# Side-Chain Recognition Between a Minibinder and Prephenate Dehydrogenase

The target was prephenate dehydrogenase from Colwelliaceae.

Target sequence: MADPVEQQLIDNISQLLKRSIVADSALQQLRAEDKAKFSQVFSNDSPFERKANTFQPYIEEIADDLLIWQQSKSKPLLIKLVKKIEQLFKVLTEFESHYTNKG

Starting binder sequence: PRERYVEIVFEVDKEVEKKYGEEVVKGEEFFLLFVLIQKNMSRIEEKGVSEKEFREFLREMAEFVIKNKDKKSVKKIIKEIEEEINKFLN

Modelled complex:
Amino acid sequence: MADPVEQQLIDNISQLLKRSIVADSALQQLRAEDKAKFSQVFSNDSPFERKANTFQPYIEEIADDLLIWQQSKSKPLLIKLVKKIEQLFKVLTEFESHYTNKG
Amino acid sequence: PRERYVEIVFEVDKEVEKKYGEEVVKGEEFFLLFVLIQKNMSRIEEKGVSEKEFREFLREMAEFVIKNKDKKSVKKIIKEIEEEINKFLN
Repeated sequence: MADPVEQQLIDNISQLLKRSIVADSALQQLRAEDKAKFSQVFSNDSPFERKANTFQPYIEEIADDLLIWQQSKSKPLLIKLVKKIEQLFKVLTEFESHYTNKG
Repeated sequence: PRERYVEIVFEVDKEVEKKYGEEVVKGEEFFLLFVLIQKNMSRIEEKGVSEKEFREFLREMAEFVIKNKDKKSVKKIIKEIEEEINKFLN
């Protein structure tokens, strides 16, 4: 019933959620130990409306955008949503490369 | 501690995947359940919910999602989950 684009978005966002849960837990520990150099998820140049120092608010923004897109099927919103998804994957991957290699 | 709550989230996710299949845990309703849980993680942590209570609550919410995903809109399911989280944390 869901079209392939919608299902792909849901799959991608679900993956982002699971990875962000781990990332935010790691961030909490690093900050408690005063070892965090990761002060912001994004710099000032991001596709997101929110500005936060954890990943969870960005997942919430993406989830909200998905719900809006499902109602309208707006192509401009889809493009923005895909861009947000892609940028969050990049930041998560970068974070994970610095913090999952600790052994 | 938050780390333990996070582990429980992943444990319940795997339980649901085993019991109901990968298609269910990839569903929008199930993913949004965990978005809402994460949104409230600080409140859960502050209340000091026991591991057993948290796990049982997550299992109840997962079953709620599974039972209702074909019967109710995503918006209605989200609203009902939010209400249940607020009851759980009161």

All structures and binding outcomes described here were computed, not measured.

## 1. E28R and Q38L

The first candidate combined E28R and Q38L in binder helix 3 and scored below its parent, the starting design. In the parent, E28 lay against target I10 and L66 and hydrogen-bonded to Q70, while binder Q38 met target I21 and Q56. Arginine might have relieved the repulsion between E28 and target E6, but the candidate could not be placed reliably, leaving the cause unresolved.

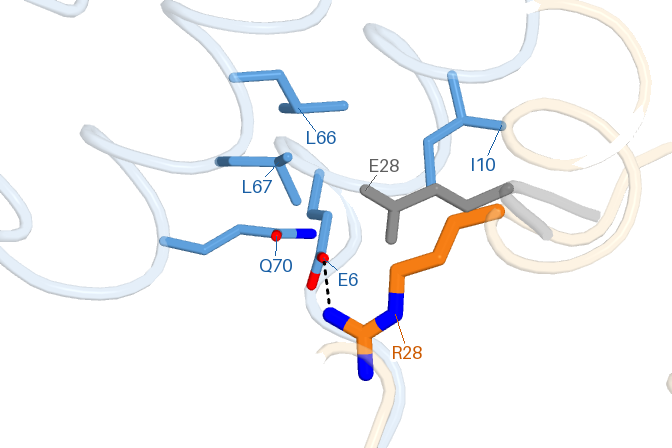
E28R near target E6, I10, L66 and Q70, with the old side chain in gray, the new one in orange and target residues in blue. Each close-up shows one of several predicted models, with close polar atoms joined by dashes; only those that persist from model to model count as bonds in the text.

## 2. V6I and I78M

Pairing V6I in helix 1 with I78M in helix 5 left predicted affinity essentially unchanged. Isoleucine rested on target I21 as valine had, and methionine gave up only a marginal contact with target L67.

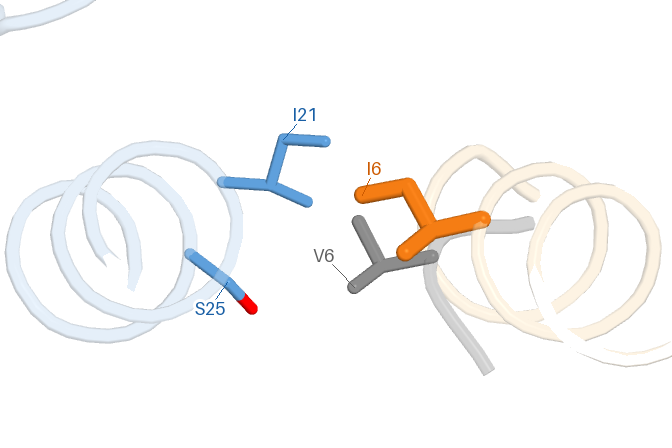
V6I beside target I21 and S25.

## 3. R2K and E3D

With R2K and E3D in helix 1, the candidate scored about level with the parent. Both mutations conserved charge. Lysine reproduced arginine's packing and hydrogen bond with target Q28, while aspartate turned a glancing contact with target S25 into a hydrogen bond. Such bonds compete with water, which may explain the lack of benefit.

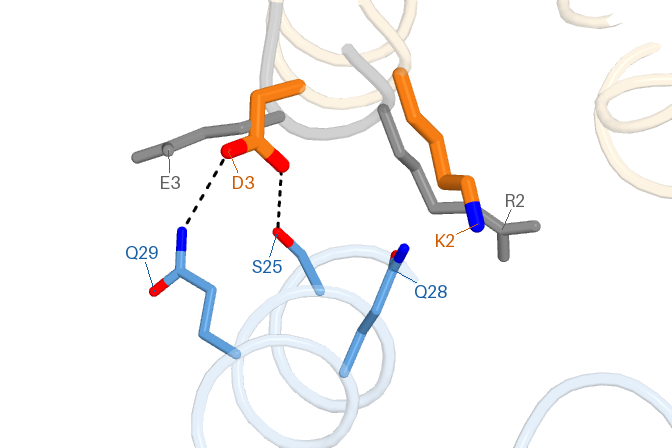
R2K and E3D with target S25, Q28 and Q29.

## 4. F10L and I78A

The mutations F10L in helix 1 and I78A in helix 5 made little difference to the prediction. Binder F10 had covered target K18, I21 and V22, whereas leucine only grazed V22, and alanine fell short of target L67. New contacts may have compensated: binder V6 reached target V22, binder F31 reached target A63, and binder Q38 hydrogen-bonded to target S20.

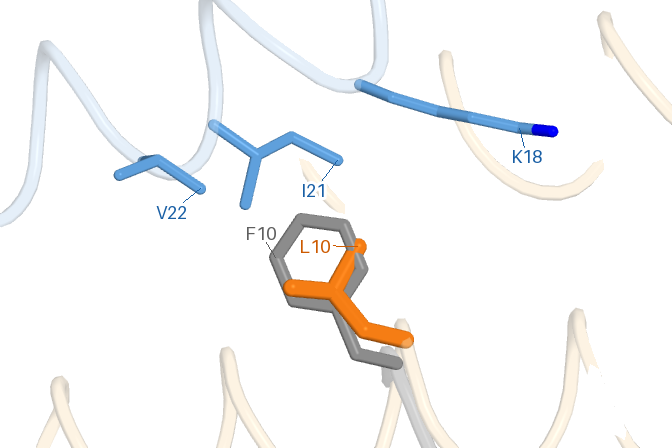
F10L opposite target K18, I21 and V22.

## 5. E28G and F34Y

Introduced together in helix 3, E28G and F34Y were predicted to diminish binding. Glycine removed the side chain that had engaged target I10, L66 and Q70, and it generally weakens helices. Tyrosine added a hydroxyl to a ring that had brushed target L17. Either could have contributed, but there was no dependable model of the complex to examine.

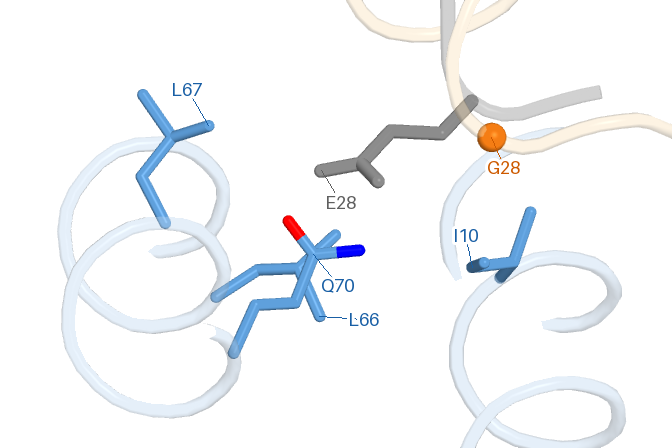
E28G with target I10, L66, L67 and Q70.

## 6. K26M and F31A

A candidate bearing K26M in helix 2 and F31A in helix 3 came out behind in the prediction. Binder K26 had only skimmed target Q7, I10 and D11, whereas binder F31 had sat against target I13, L17 and L66. Losing the ring from that hydrophobic patch seemed the likelier cause, although the mutations were not separated and the binding geometry was uncertain.

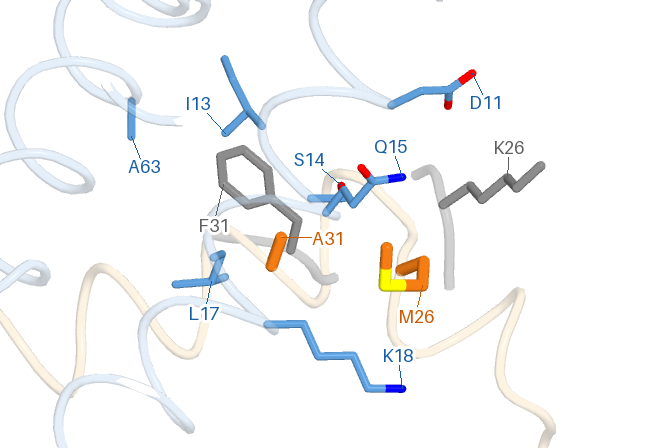
F31A and K26M with target residues including D11, I13, S14, L17 and A63.

## 7. F10W

Predicted affinity decreased with the single mutation F10W. Phenylalanine had spanned target K18, I21 and V22, and the bulkier indole may have fitted that surface poorly. No trustworthy arrangement of the chains emerged to confirm this.

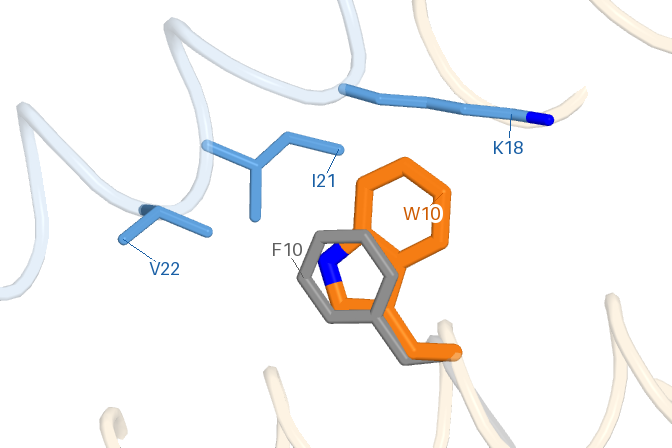
F10W superimposed on the parent's pose, beside target K18, I21 and V22.

## 8. L32F

The helix 3 mutation L32F was predicted to boost binding greatly. Leucine had scarcely reached target A63 and L67, while phenylalanine packed against both, suggesting that the larger ring filled a loose hydrophobic junction. In addition, binder F31 gained contact with target A63, and binder Q38 met target L17 and hydrogen-bonded to S20. This candidate became the parent.

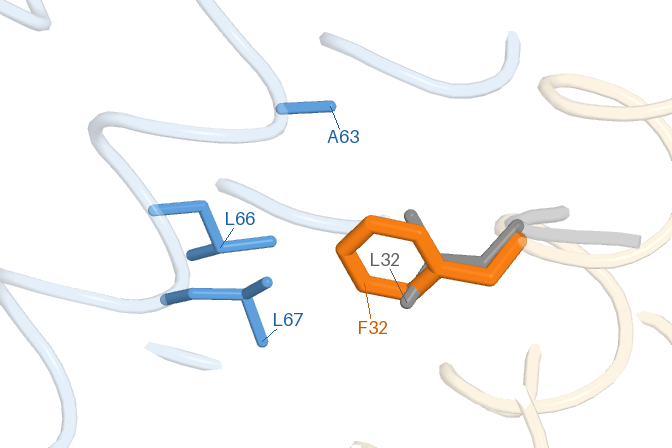
L32F beside target A63, L66 and L67.

## 9. F31W

At the neighboring position, F31W scored far below the new parent. Tryptophan kept phenylalanine's contacts with target I13, S14, L17 and A63, added I10 and L66, and hydrogen-bonded to the I10 backbone. Binder Q38, however, lost contact with target L17. The contacts alone did not explain so large a decline, though the indole may have crowded the seating of helix 3.

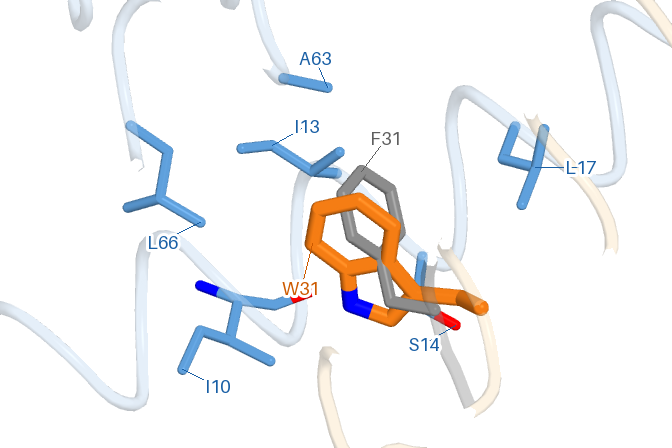
F31W among target I10, I13, S14, L17, A63 and L66.

## 10. F10L and E28P

Combining F10L with E28P was predicted to destabilize the complex severely. Leucine retained target K18 but lost V22, and proline kept only faint contact with target I10 and Q70, without the hydrogen bond. A new salt bridge from binder K26 to target D11 did not make up the difference. Because F10L had been tolerated in candidate 4, suspicion fell mainly on proline, which also constrains the backbone.

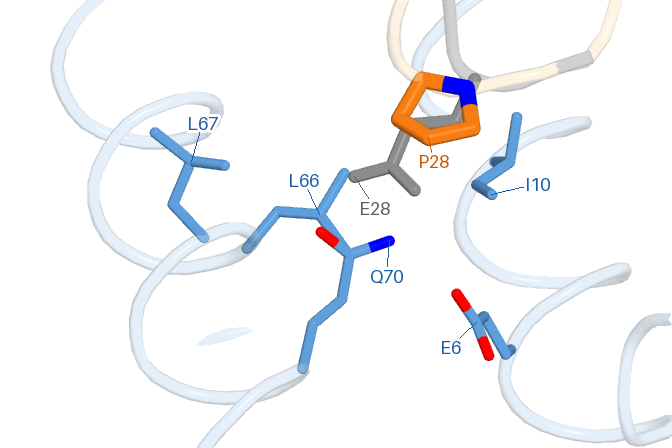
E28P near target E6, I10, L66 and Q70.

## 11. V9L and G27S

With V9L in helix 1 and G27S in the loop before helix 3, predicted affinity increased. Valine had made no lasting contact, but the longer leucine reached target I21. Serine, like glycine, only brushed target I10. Elsewhere, binder V35 gained a backbone hydrogen bond with target Q56, while binder Q38 lost its contacts with target L17, S20 and D24. The added hydrophobic packing was a plausible explanation, though neither mutation was tested alone. Both were carried forward in the new parent.

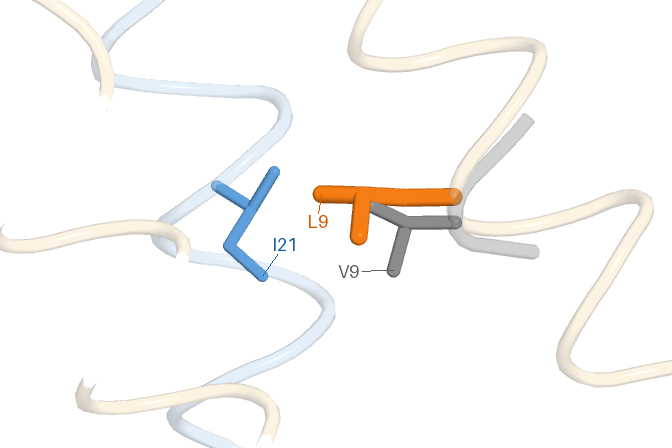
V9L next to target I21.

## 12. S27D

The loop mutation S27D came out behind the parent in the prediction. The light contact with target I10 disappeared, as did the backbone hydrogen bond between binder V35 and target Q56, although binder K39 gained a salt bridge to target E60. A negative charge may have been unwelcome near a target helix bearing E6 and D11, but no direct repulsion was seen.

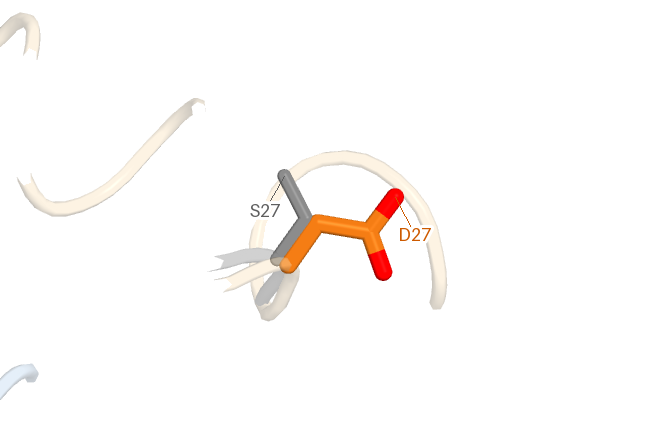
S27D, with no target residue near enough to be drawn.

## 13. S27G and Q38F

Reverting the loop with S27G while adding Q38F produced no appreciable change in predicted binding. Glycine made no persistent contact. Phenylalanine kept glutamine's partners, target I21 and Q56, and extended to L17, S20, D24 and I59. The cost of covering polar groups may have offset this wider footprint, or the mutations may have cancelled each other. The parent was retained.

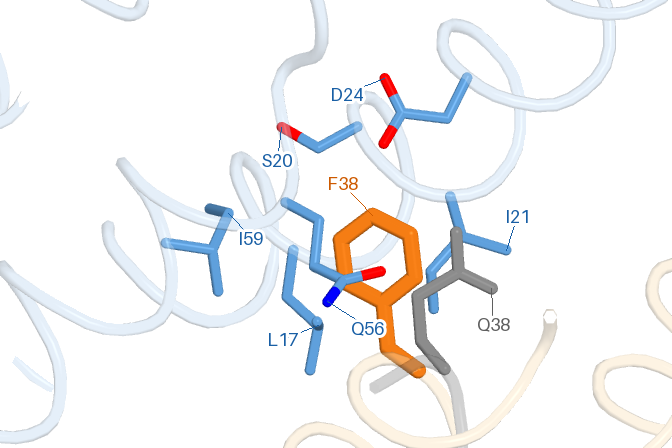
Q38F among target L17, S20, I21, D24, Q56 and I59.

## 14. L9V and E45I

Predicted affinity decreased sharply when L9V was paired with E45I in helix 3. Valine no longer reached target I21, and isoleucine could not replace the hydrogen bond from binder E45 to target Q28, which bonded to binder R2 instead. The result was consistent with roles for both leucine's reach and glutamate's polarity, without separating them.

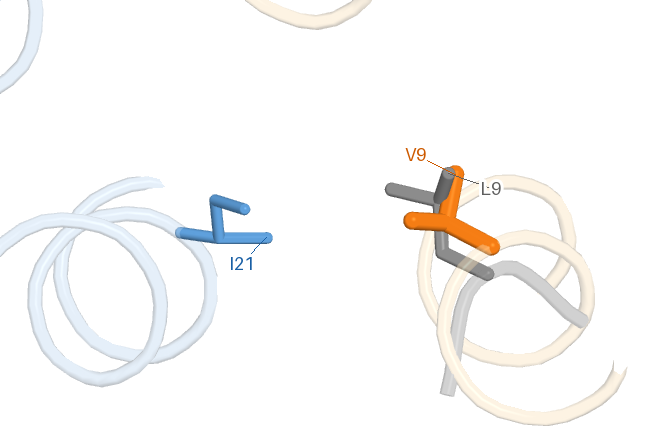
L9V next to target I21.

## 15. F64Y

The helix 4 mutation F64Y scored on a par with the parent. Neither ring engaged the target consistently, so the added hydroxyl apparently had nothing to offer the interface.

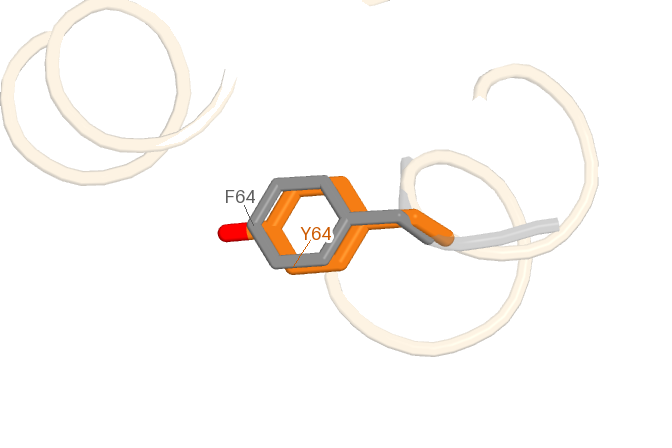
F64Y, with no target residue within drawing range.

## 16. E45N and I78R

Together, E45N and I78R were predicted to diminish binding. The shorter asparagine lost the hydrogen bond to target Q28, and arginine exchanged isoleucine's packing against target L67 for a salt bridge with D64. Charged groups must shed water to pair, so this may have been a poor trade, although the loss at binder position 45 could equally have mattered.

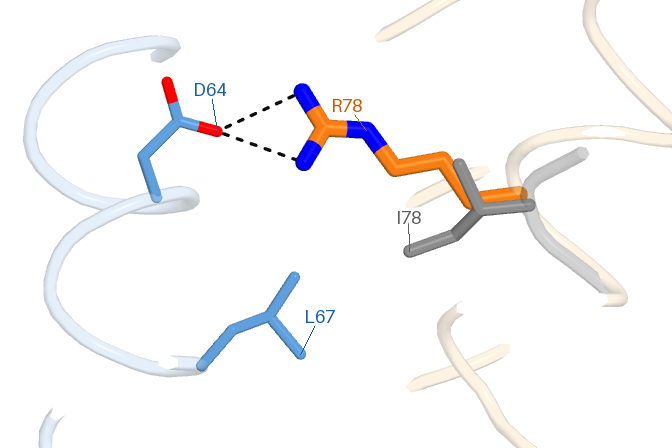
I78R with target D64 and L67.

## 17. Q38W

On its own, Q38W left the predicted stability of the complex about where it had been. Tryptophan spread over target L17, S20, I21, D24, Q56 and I59 and formed hydrogen bonds with Q56. Meanwhile, binder L9 lost its packing with target I21, as did binder R2 with target S25 and Q28. Gains on helix 3 thus appeared to come at the expense of helix 1, and the mutation was not kept.

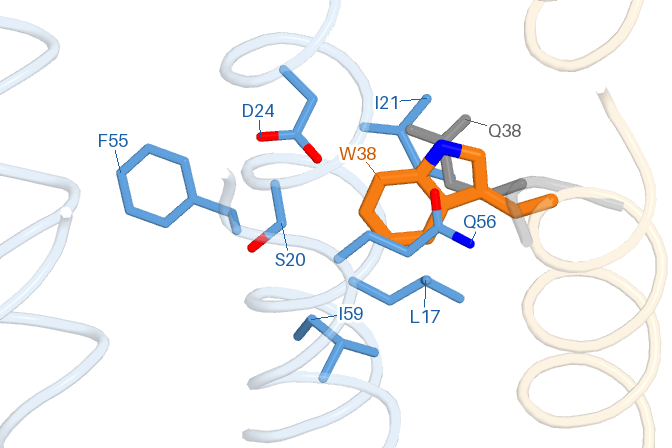
Q38W among target L17, S20, I21, D24, F55, Q56 and I59.

## 18. L9F and F32K

The candidate carrying L9F and F32K came out far behind in the prediction. Binder F9 still reached target I21, but K32 replaced the ring's packing against target A63 and L67 with a hydrogen bond to the A63 backbone. Binder I78 also lost its hold on target L67. Placing a charge on this nonpolar patch was probably the larger liability.

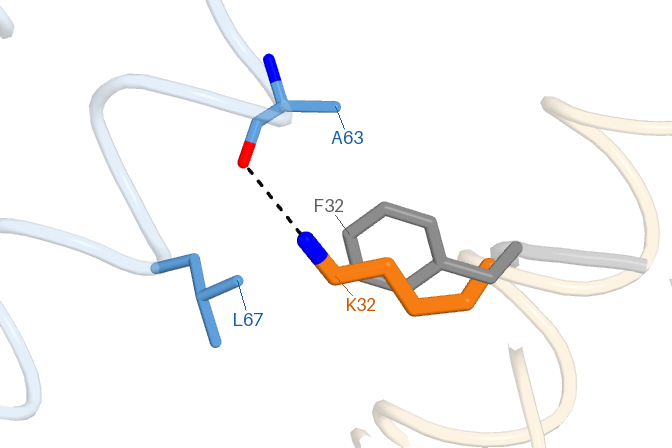
F32K beside target A63 and L67.

## 19. F10W and F32W

The mutations F10W and F32W were jointly predicted to destabilize the complex markedly. Binder W32 preserved the contacts with target A63 and L67, whereas binder W10 kept target K18 but lost I21 and V22. That loss agreed with the result for F10W alone in candidate 7, although a further penalty from W32 could not be excluded.

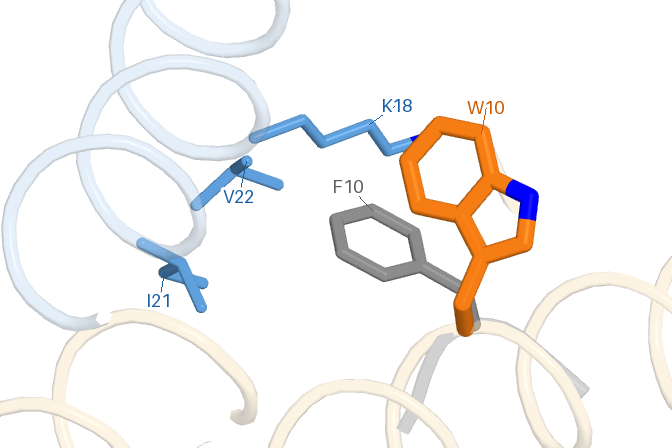
F10W opposite target K18, I21 and V22.

## The final design and the target's preferences

Candidate 11 was the best design overall. It carried V9L, G27S and L32F, scored far above the starting design and had a confidently modelled interface.

Final binder sequence: PRERYVEILFEVDKEVEKKYGEEVVKSEEFFFLFVLIQKNMSRIEEKGVSEKEFREFLREMAEFVIKNKDKKSVKKIIKEIEEEINKFLN

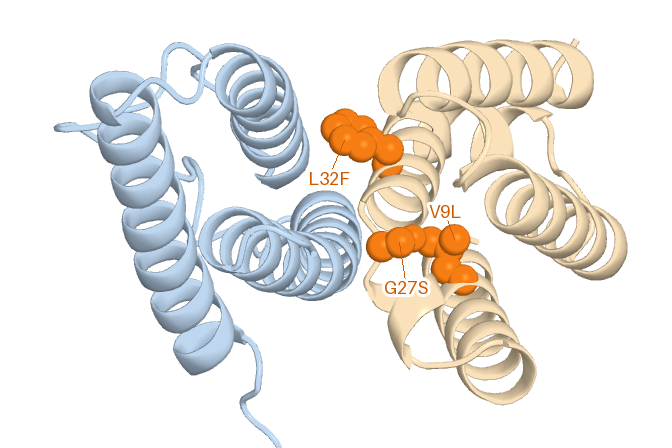
The final complex, with the target in pale blue, the binder in pale orange and side chains that differ from the start as orange spheres.

The predictions favored a closely fitted hydrophobic face on binder helices 1 and 3. The clearest preference was for phenylalanine at binder position 32, against target A63 and L67, with binder I78 also meeting L67. Binder F31 covered target I13, S14, L17 and A63, and binder V35 added packing at L17. On helix 1, V6, L9 and F10 converged on target I21, where position 9 appeared to need at least leucine's reach.

Polar side chains completed the favored interface. Binder D13 formed a salt bridge with target K18, and binder E28 and E45 hydrogen-bonded to target Q70 and Q28, respectively. Every candidate that replaced either glutamate scored lower, though each also carried another mutation. Binder position 38 accepted aromatic rings without net gain, and conservative changes at positions 2, 3, 6 and 64 were tolerated.

The predictions disfavored tryptophan at binder positions 10 and 31 and aspartate at 27. Paired mutations also argued, less directly, against alanine at 31, glycine or proline at 28, and positive charge at 32 or 78. Overall, they favored side chains matched to the size and polarity of each target patch over those that simply touched more of it.